# Editing a nanobody against molybdopterin synthase

The target was the molybdopterin synthase catalytic subunit from a Chloroflexota bacterium.

Target sequence: MVTAKALDSSLIRSAVQTDESGAVIIFEGVVRNHHEGHSVVRLEYEAYVEMATTQILHVRDEILSTFREREVYEVMIQHRIGTLEIGDTSLIVAVSAAHRADAFEAALKAVDRVKETVPIWKKEWSADGAQWQEGLKPRP

Starting nanobody, numbered sequentially along the chain: EVQLVESGGGVVQPGGSLRLSCVASRISSDLKFMAWYRQTPGNQRDWLATITKKGDTSYADSVKGRFTVSRDNAKNTVYLQMNSLRPEDTALYYCRDELRDYWGQGTLVTVSS

Co-folded model of the target and the binder:
């Protein structure tokens, strides 16, 4: 899911858990005060929202399919767009599973697949006003 | 495909109350992560409230204290209780499955004197 509102990890934690779960993994991608040697004062995330939502759902389905026989029960993915400040959460990936090893592996794979396939990009602003862009651009 | 069906919209005077319902018509399983949105003509859909299967909730500041989201898991139904309604609450109200990105068709709420 793609949203402009602040992400709520405790709400996602509540939603991802099942009675069968023995492990829950929450990954939070957080805005840092620097990137590639540059100081960062704020970020803006942009997305082609419908395409990004479709790809997020595809990543969820891919992970659930890949880990079907390893008792991964749920994968939830939320990405924030708009203007974010240092310390704000830009991405939450939550996984519930029977066992911790499968939960960790599924979570890492999900994060990697989001970064590889979801068309969300960011603009970074430094203290001196320099700007640069990173991420996947929308495809036609 | 999951179909979500909202109901309970109508016309009410300022200060009045309405209760909206959202039912999944084609699944017997979980509404794990559900939300209410509203939309006025020419604008994007605004998030209002979210509820998890366990009953944890979150609200937009614009409706906090006036709207309450709740659920009945036995009926696979989510509700939005709207109190102290104002003319600016006039909108088409949608429920959404935030996990699977399914939307209902909406139910119209009109608040007018």
């Amino acid at each position: 899911m793609v949203t402009a509102k602040a992400l709520d990890s405790s709400l996602i934690r509540s939603a991802v858990q099942t009675d069968e779960s023995g492990a829950v993994i929450i990954f939070e991608g957080v805005v840092r005060n620097h990137h590639e040697g540059h100081s960062v004062v704020r970020l803006e995330y942009e997305a082609y929202v419908e395409m990004a939502t479709t790809q997020i759902l595809h990543v969820r389905d891919e992970i659930l399919s890949t880990f079907r026989e390893r008792e991964v029960y749920e994968v939830m993915i939320q990405h924030r767009i708009g203007t974010l400040e240092i310390g704000d959460t830009s991405l939450i990936v939550a996984v519930s599973a029977a066992h911790r090893a499968d939960a960790f592996e599924a979570a890492l794979k999900a994060v990697d697949r989001v970064k590889e396939t979801v068309p969300i990009w960011k603009k970074e602003w430094s203290a001196d006003g320099a700007q640069w862009q990173e991420g996947l651009k929308p495809r036609p | 495909e999951v179909q979500l069906v909202e109901s309970g919209g109508g016309v009410v005077q300022p200060g009045g109350s309405l209760r909206l319902s959202c039912v999944a018509s084609r699944i017997s399983s979980d509404l794990k992560f559900m939300a209410w949105y509203r939309q006025t003509p020419g604008n994007q859909r605004d998030w209002l409230a979210t509820i998890t299967k366990k009953g944890d909730t979150s609200y937009a500041d614009s409706v906090k204290g006036r709207f309450t989201v709740s659920r009945d898991n036995a009926k696979n139904t989510v509700y939005l209780q709207m109190n102290s309604l104002r003319p600016e609450d006039t909108a088409l109200y949608y429920c959404r499955d935030e996990l699977r990105d399914y939307w209902g068709q909406g139910t119209l709420v009109t608040v007018s004197s």

All structures here were modeled, and the effects on binding are estimates that have not been tested at the bench.

## The CDRs and the target's Leu11 and Met76 patches

Round 1 made F33M/R96I, and the variant was predicted to be better able to bind the target. In CDR1, Phe33 had rested on the target's Leu11, Ile12, Ala15 and Gln78. Met33 gave up Gln78 but kept the others, a hydrophobic helix face that a flexible side chain may fit more easily than a ring. In CDR3, Ile96 lost the contact Arg96 had made with the target's Met1, while the binder's Glu98 picked up Met1 and a salt bridge to the target's Lys5. The binder's Lys32 also settled against its salt-bridge partner, Glu74. Neither edit could be credited alone, and both were carried forward.

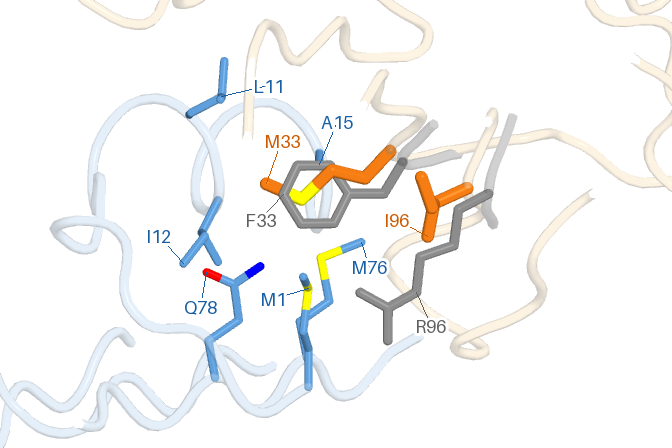
F33M/R96I near the target's Met1, Leu11, Ile12 and Ala15, with old side chains in gray, new ones in orange and target residues in blue. In every panel, a dashed line is a polar contact in that particular model; some don't hold up in repeat predictions, and the text doesn't count them.

Round 2 introduced T52L/K54P, and predicted affinity was severely compromised. In CDR2, Thr52 had sat against the target's Leu11 and Ala15 and hydrogen-bonded to Ser14, while the binder's Lys54 only grazed Ser14 and Gln17. The variant could not be placed reliably on the target, so there were no new contacts to read. Losing the hydroxyl or constraining the loop with proline could each have been responsible. The pair was dropped.

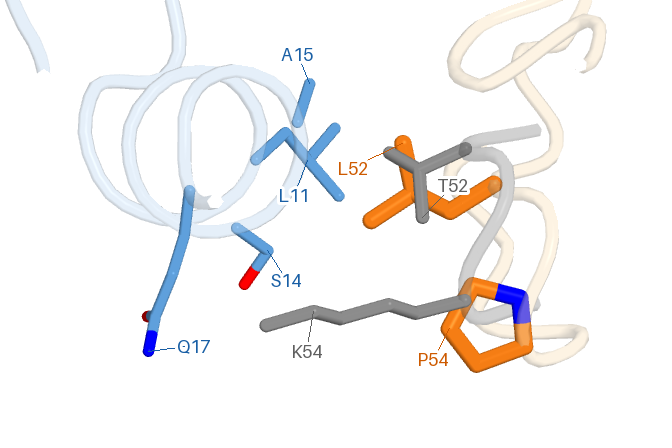
T52L/K54P beside the target's Leu11, Ser14, Ala15 and Gln17.

In round 3's L99Y variant, modeled binding was weaker than in the best design so far. Leu99 in CDR3 had lain across the target's Arg60, Glu74 and Met76. Tyrosine still touched Arg60 and Met76, and added a hydrogen bond to Glu74 and a backbone hydrogen bond with Arg60. Elsewhere, the target's Met76 traded the binder's Lys32 for Met33, and the binder's Thr52 came off the target's Ala15. The larger ring may have displaced neighbors at a cost the hydrogen bonds did not repay. Leu99 stayed.

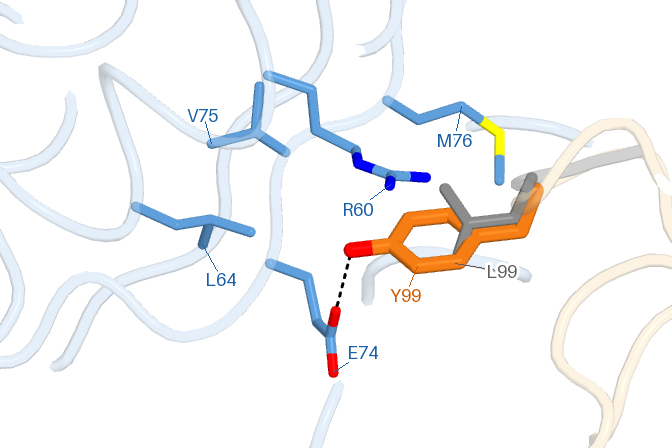
L99Y among the target's Arg60, Glu74 and Met76.

## CDR2 along the target's Leu11 helix

After T52Y/S58G in round 4, computed affinity was far lower. Thr52 had held the target's Leu11, Ser14 and Ala15, and the binder's Ser58 had leaned on Leu11. No trustworthy arrangement emerged for the edited complex. Tyrosine might not fit where threonine sat so close to the helix, although this round alone could not separate the edits. Neither was kept from it.

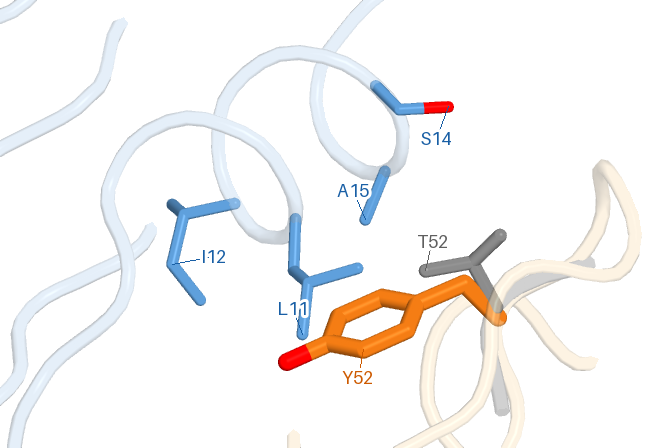
T52Y with the target's Leu11, Ile12, Ser14 and Ala15.

Under T57I in round 5, predicted affinity held about steady. Threonine and isoleucine alike only brushed the target's Leu11, so the added hydrophobic surface probably had little to bury itself against. Thr57 was retained.

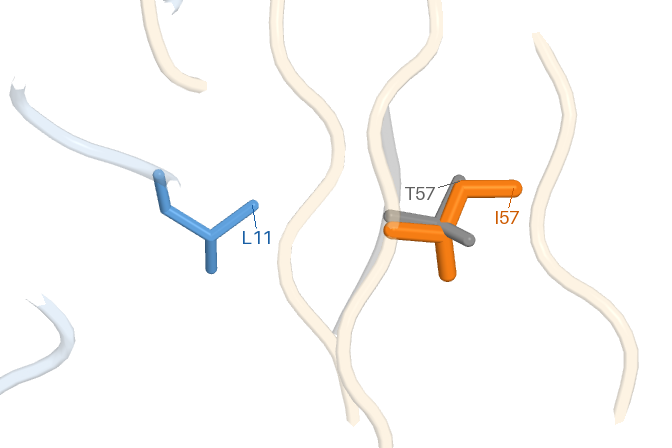
T57I next to the target's Leu11.

Round 6 tried S58G alone, and binding was predicted to improve. Serine had pressed on the target's Leu11, whereas glycine hardly reached it. Less contact can help when the contact is awkward: removing the side chain may have eased crowding or taken a polar group away from leucine. Gly58 joined the best design so far, and the result pointed to Tyr52 as the likely problem in round 4.

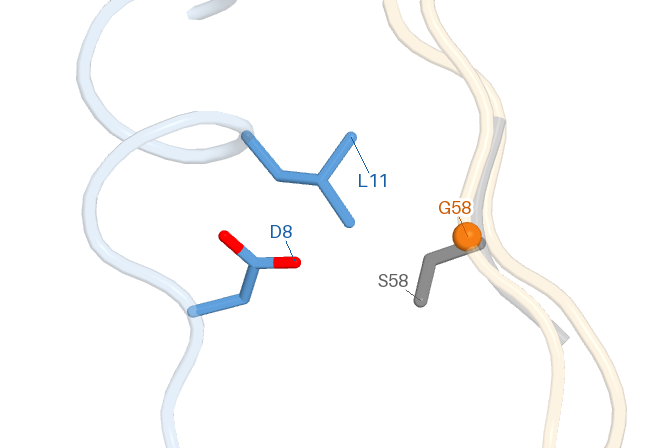
S58G near the target's Asp8 and Leu11.

## The CDR2 and CDR3 flanks

Round 7 made D56Y/D101Y, which was expected to leave the nanobody less able to bind. Tyr56 stayed against the target's Ser14 but lost the hydrogen bond Asp56 had made to it. In CDR3, Asp101 had touched only the target's Thr53, while Tyr101 also reached Met1, Ile56 and Leu57 and hydrogen-bonded to the target backbone at Met1 and Ile77. The lost Ser14 bond may have outweighed that wider footprint, or either ring may have fitted poorly. Both edits were discarded.

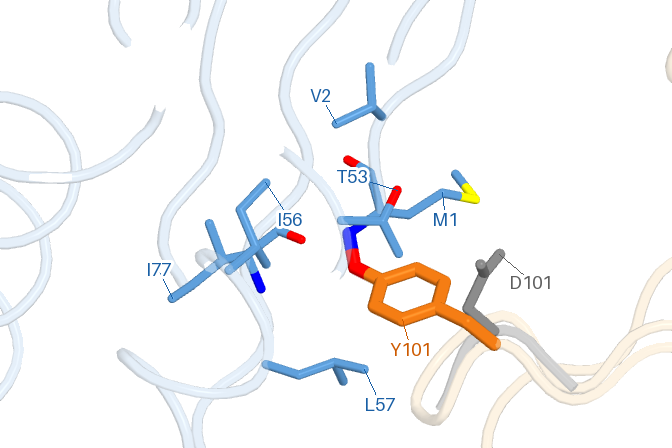
D101Y with the target's Met1, Thr53, Ile56, Leu57 and Ile77.

Introduced in round 8, T52L/T57S gave a badly compromised predicted affinity. Leu52 still covered the target's Leu11, Ser14 and Ala15, but could not supply threonine's hydrogen bond to Ser14. The binder's Met33 also lost its hold on the target's Leu11, Ile12 and Ala15. Since binder position 57 merely skimmed Leu11 before and after, the likelier explanation was that the larger leucine unseated the nanobody from the helix. The pair was not adopted.

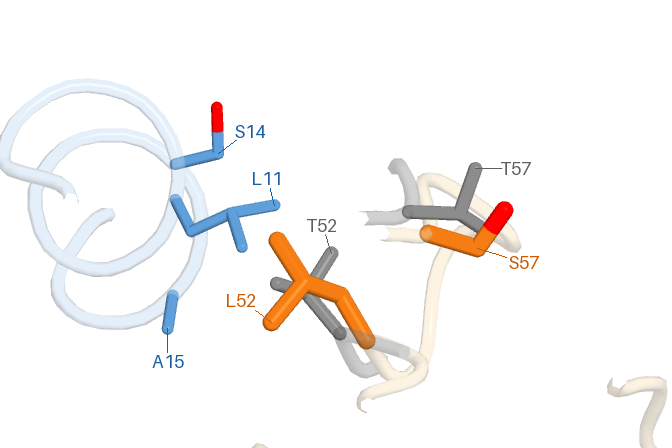
T52L/T57S alongside the target's Leu11, Ser14 and Ala15.

In round 9's G58A/L99I variant, modeled binding was about as strong as in the best design so far. Ala58 made fuller contact with the target's Leu11, and Ile99 sat on the target's Arg60 and Met76 as leucine had. The binder's Arg100 no longer lay close to the like-charged Arg60, with no evident net benefit. A methyl group and a leucine isomer seemed tolerable together, but Gly58 and Leu99 remained.

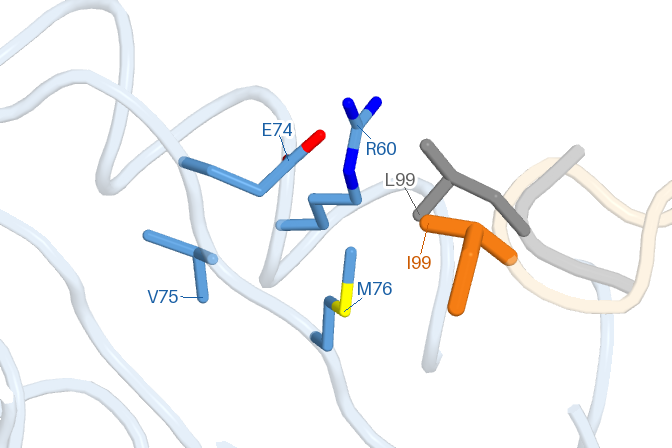
L99I beside the target's Arg60, Glu74, Val75 and Met76.

After L31F/G58I in round 10, computed affinity was much lower. Position 31 in CDR1 made no lasting target contact with either side chain. Ile58 reached the target's Asp8 and Leu11, while the target's Ser14 lost its hydrogen bond and packing with the binder's Thr52, along with its packing against Asp56. A branched side chain at 58 may have levered CDR2 off the helix, though Phe31 could also have disturbed CDR1. Neither edit was kept.

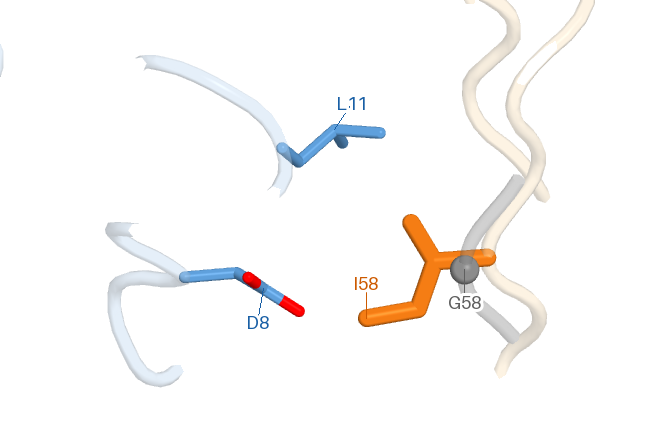
G58I with the target's Asp8 and Leu11.

## CDR1 and the target's Met76 strand

Under K32L in round 11, predicted affinity stayed roughly level. Lys32 had lain against the target's Glu74 and Met76 and formed a salt bridge with Glu74. Leucine preserved the packing without the charge. The binder's Met33, Arg100 and Asp101 gained contacts with the target's Met76, Leu57 and Met1, respectively. Either the salt bridge was worth little, as is common for exposed ones, or the new packing compensated. Lys32 stayed.

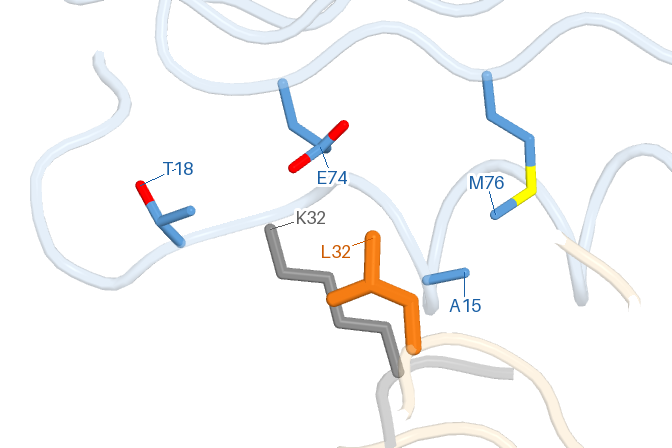
K32L near the target's Ala15, Thr18, Glu74 and Met76.

Round 12 restored two starting residues with M33F/G58S, and modeled binding was heavily impaired. Phe33 kept methionine's contacts with the target's Leu11, Ile12 and Ala15 and added Met76. The binder's Ser58 returned to Leu11, and its Asp101 reached the target's Met1. However, the binder's Lys32 came off Met76, and its Thr52 and Asp56 stopped packing against the target's Ser14. Undoing round 6 probably explained part of the loss, and the rigid ring may have added to it. Met33 and Gly58 were retained.

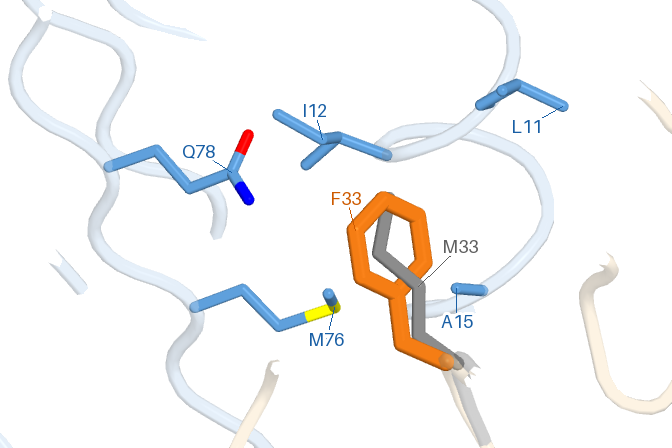
M33F among the target's Leu11, Ile12, Ala15, Met76 and Gln78.

Round 13's G58K/L99F variant was predicted to be less able to bind. Unlike glycine, Lys58 lay along the target's Asp8 and Leu11, and it formed a salt bridge with Asp8. Phe99 kept the target's Met76 but exchanged Arg60 for Glu74. The contacts did not identify a culprit, although the result agreed with earlier hints against bulk at 58 and rings at 99. Both edits were dropped.

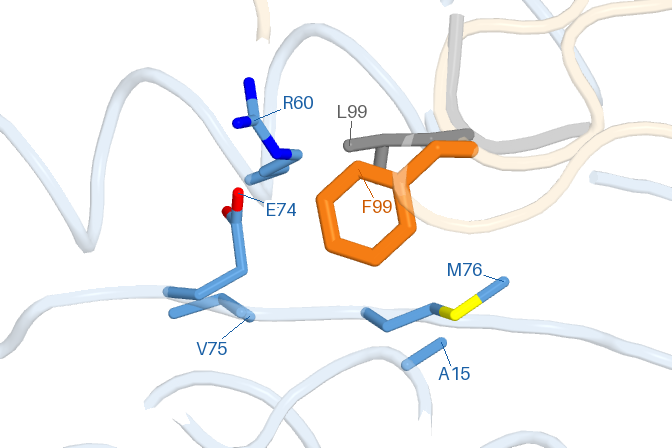
L99F with the target's Arg60, Glu74 and Met76.

## Around the target's Ser14 and Thr53

Introduced in round 14, D56T/D101T left predicted affinity essentially conserved. Thr56 maintained aspartate's packing and hydrogen bond with the target's Ser14 and also touched Leu11. Thr101 rested on the target's Thr53 as Asp101 had. Neither negative charge therefore seemed essential, and the contrast with round 7 suggested that a short hydrogen-bonding side chain was what counted at 56. The edits were not carried forward.

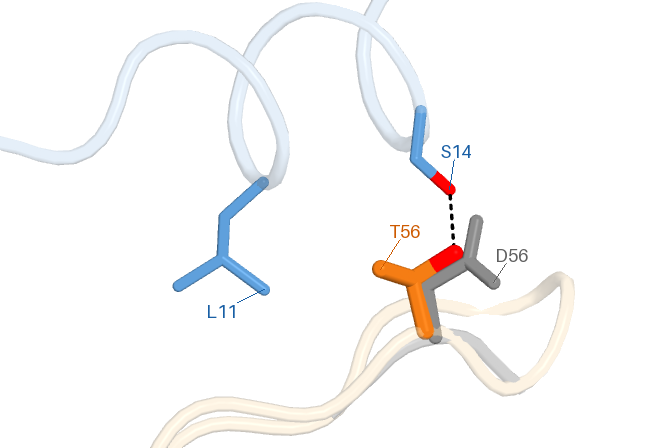
D56T beside the target's Leu11 and Ser14.

After M33L/D101V in round 15, computed affinity was higher. Leu33 kept the target's Ile12 and Ala15 while letting go of Leu11. Val101 held on to the target's Thr53 and added Met1, which the binder's Ile96 now touched too. Replacing a carboxylate with valine plausibly let a small hydrophobic cluster form around Met1, while leucine may have suited the helix face. Their contributions could not be separated, and both entered the best design so far.

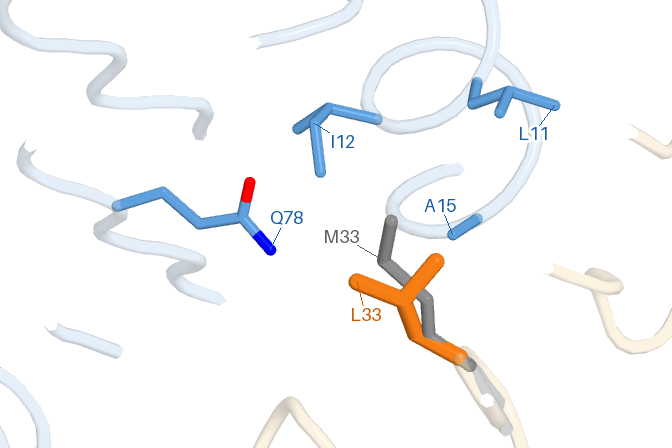
M33L with the target's Leu11, Ile12, Ala15 and Gln78.

Under K54R in round 16, predicted affinity hardly moved. Arginine lay more fully against the target's Ser14 than lysine had, but swapping one long, positive side chain for another added no hydrogen bond or salt bridge to the target. Lys54 stayed.

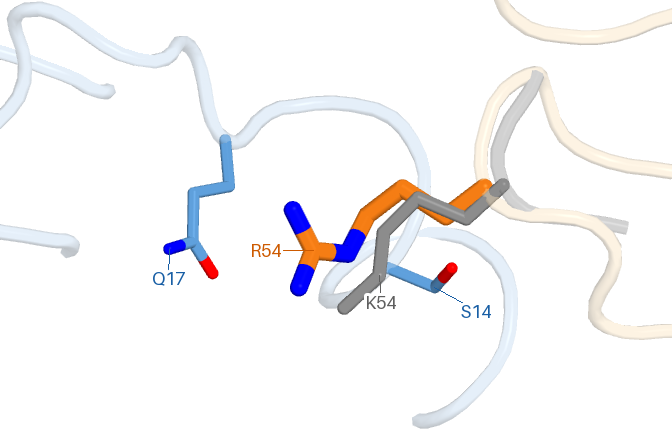
K54R near the target's Ser14 and Gln17.

## The whole interface

The best design overall came from round 15 and differed from the start by F33L/S58G/R96I/D101V. It was predicted to bind far better than the starting nanobody, and its interface was modeled with confidence.

Final sequence: EVQLVESGGGVVQPGGSLRLSCVASRISSDLKLMAWYRQTPGNQRDWLATITKKGDTGYADSVKGRFTVSRDNAKNTVYLQMNSLRPEDTALYYCIDELRVYWGQGTLVTVSS

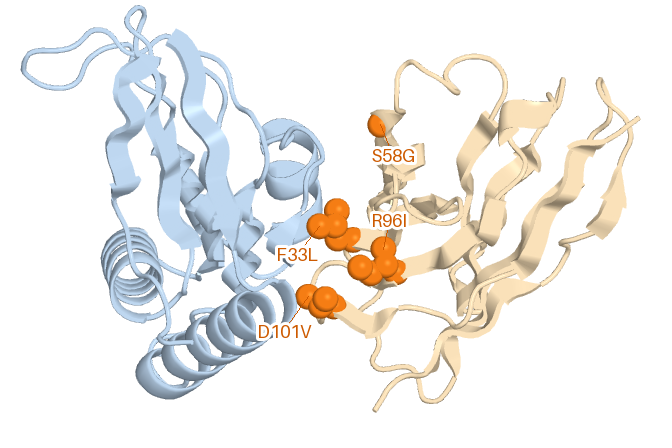
The final complex, with the target in pale blue, the binder in pale orange and side chains that differ from the start as orange spheres.

Along the target helix bearing Leu11, Ile12, Ser14 and Ala15, the predictions favored a close, uncrowded fit. On the binder, that meant leucine or methionine at 33, glycine or perhaps alanine at 58, and short hydrogen-bonding partners for Ser14: threonine at 52, and aspartate or threonine at 56. Binder positions 54 and 57 tolerated arginine and isoleucine, respectively.

Over the target's Arg60, Glu74 and Met76, the predictions favored leucine or isoleucine at binder position 99, with lysine or leucine at 32. Near the target's Met1 and Thr53, they favored designs with the aliphatic Ile96 and Val101. The final model also used binder residues that were never varied: Glu98, Trp47 and Thr50 engaged the target's Lys5, and Tyr37 hydrogen-bonded to the target's Thr3.

The predictions disfavored designs with larger side chains at binder position 52, anything beyond alanine at 58, or aromatic rings at 33, 56 and 99, though much of that evidence came from paired edits. New contacts tended not to pay when they came at the expense of CDR2's hold on the target's Ser14.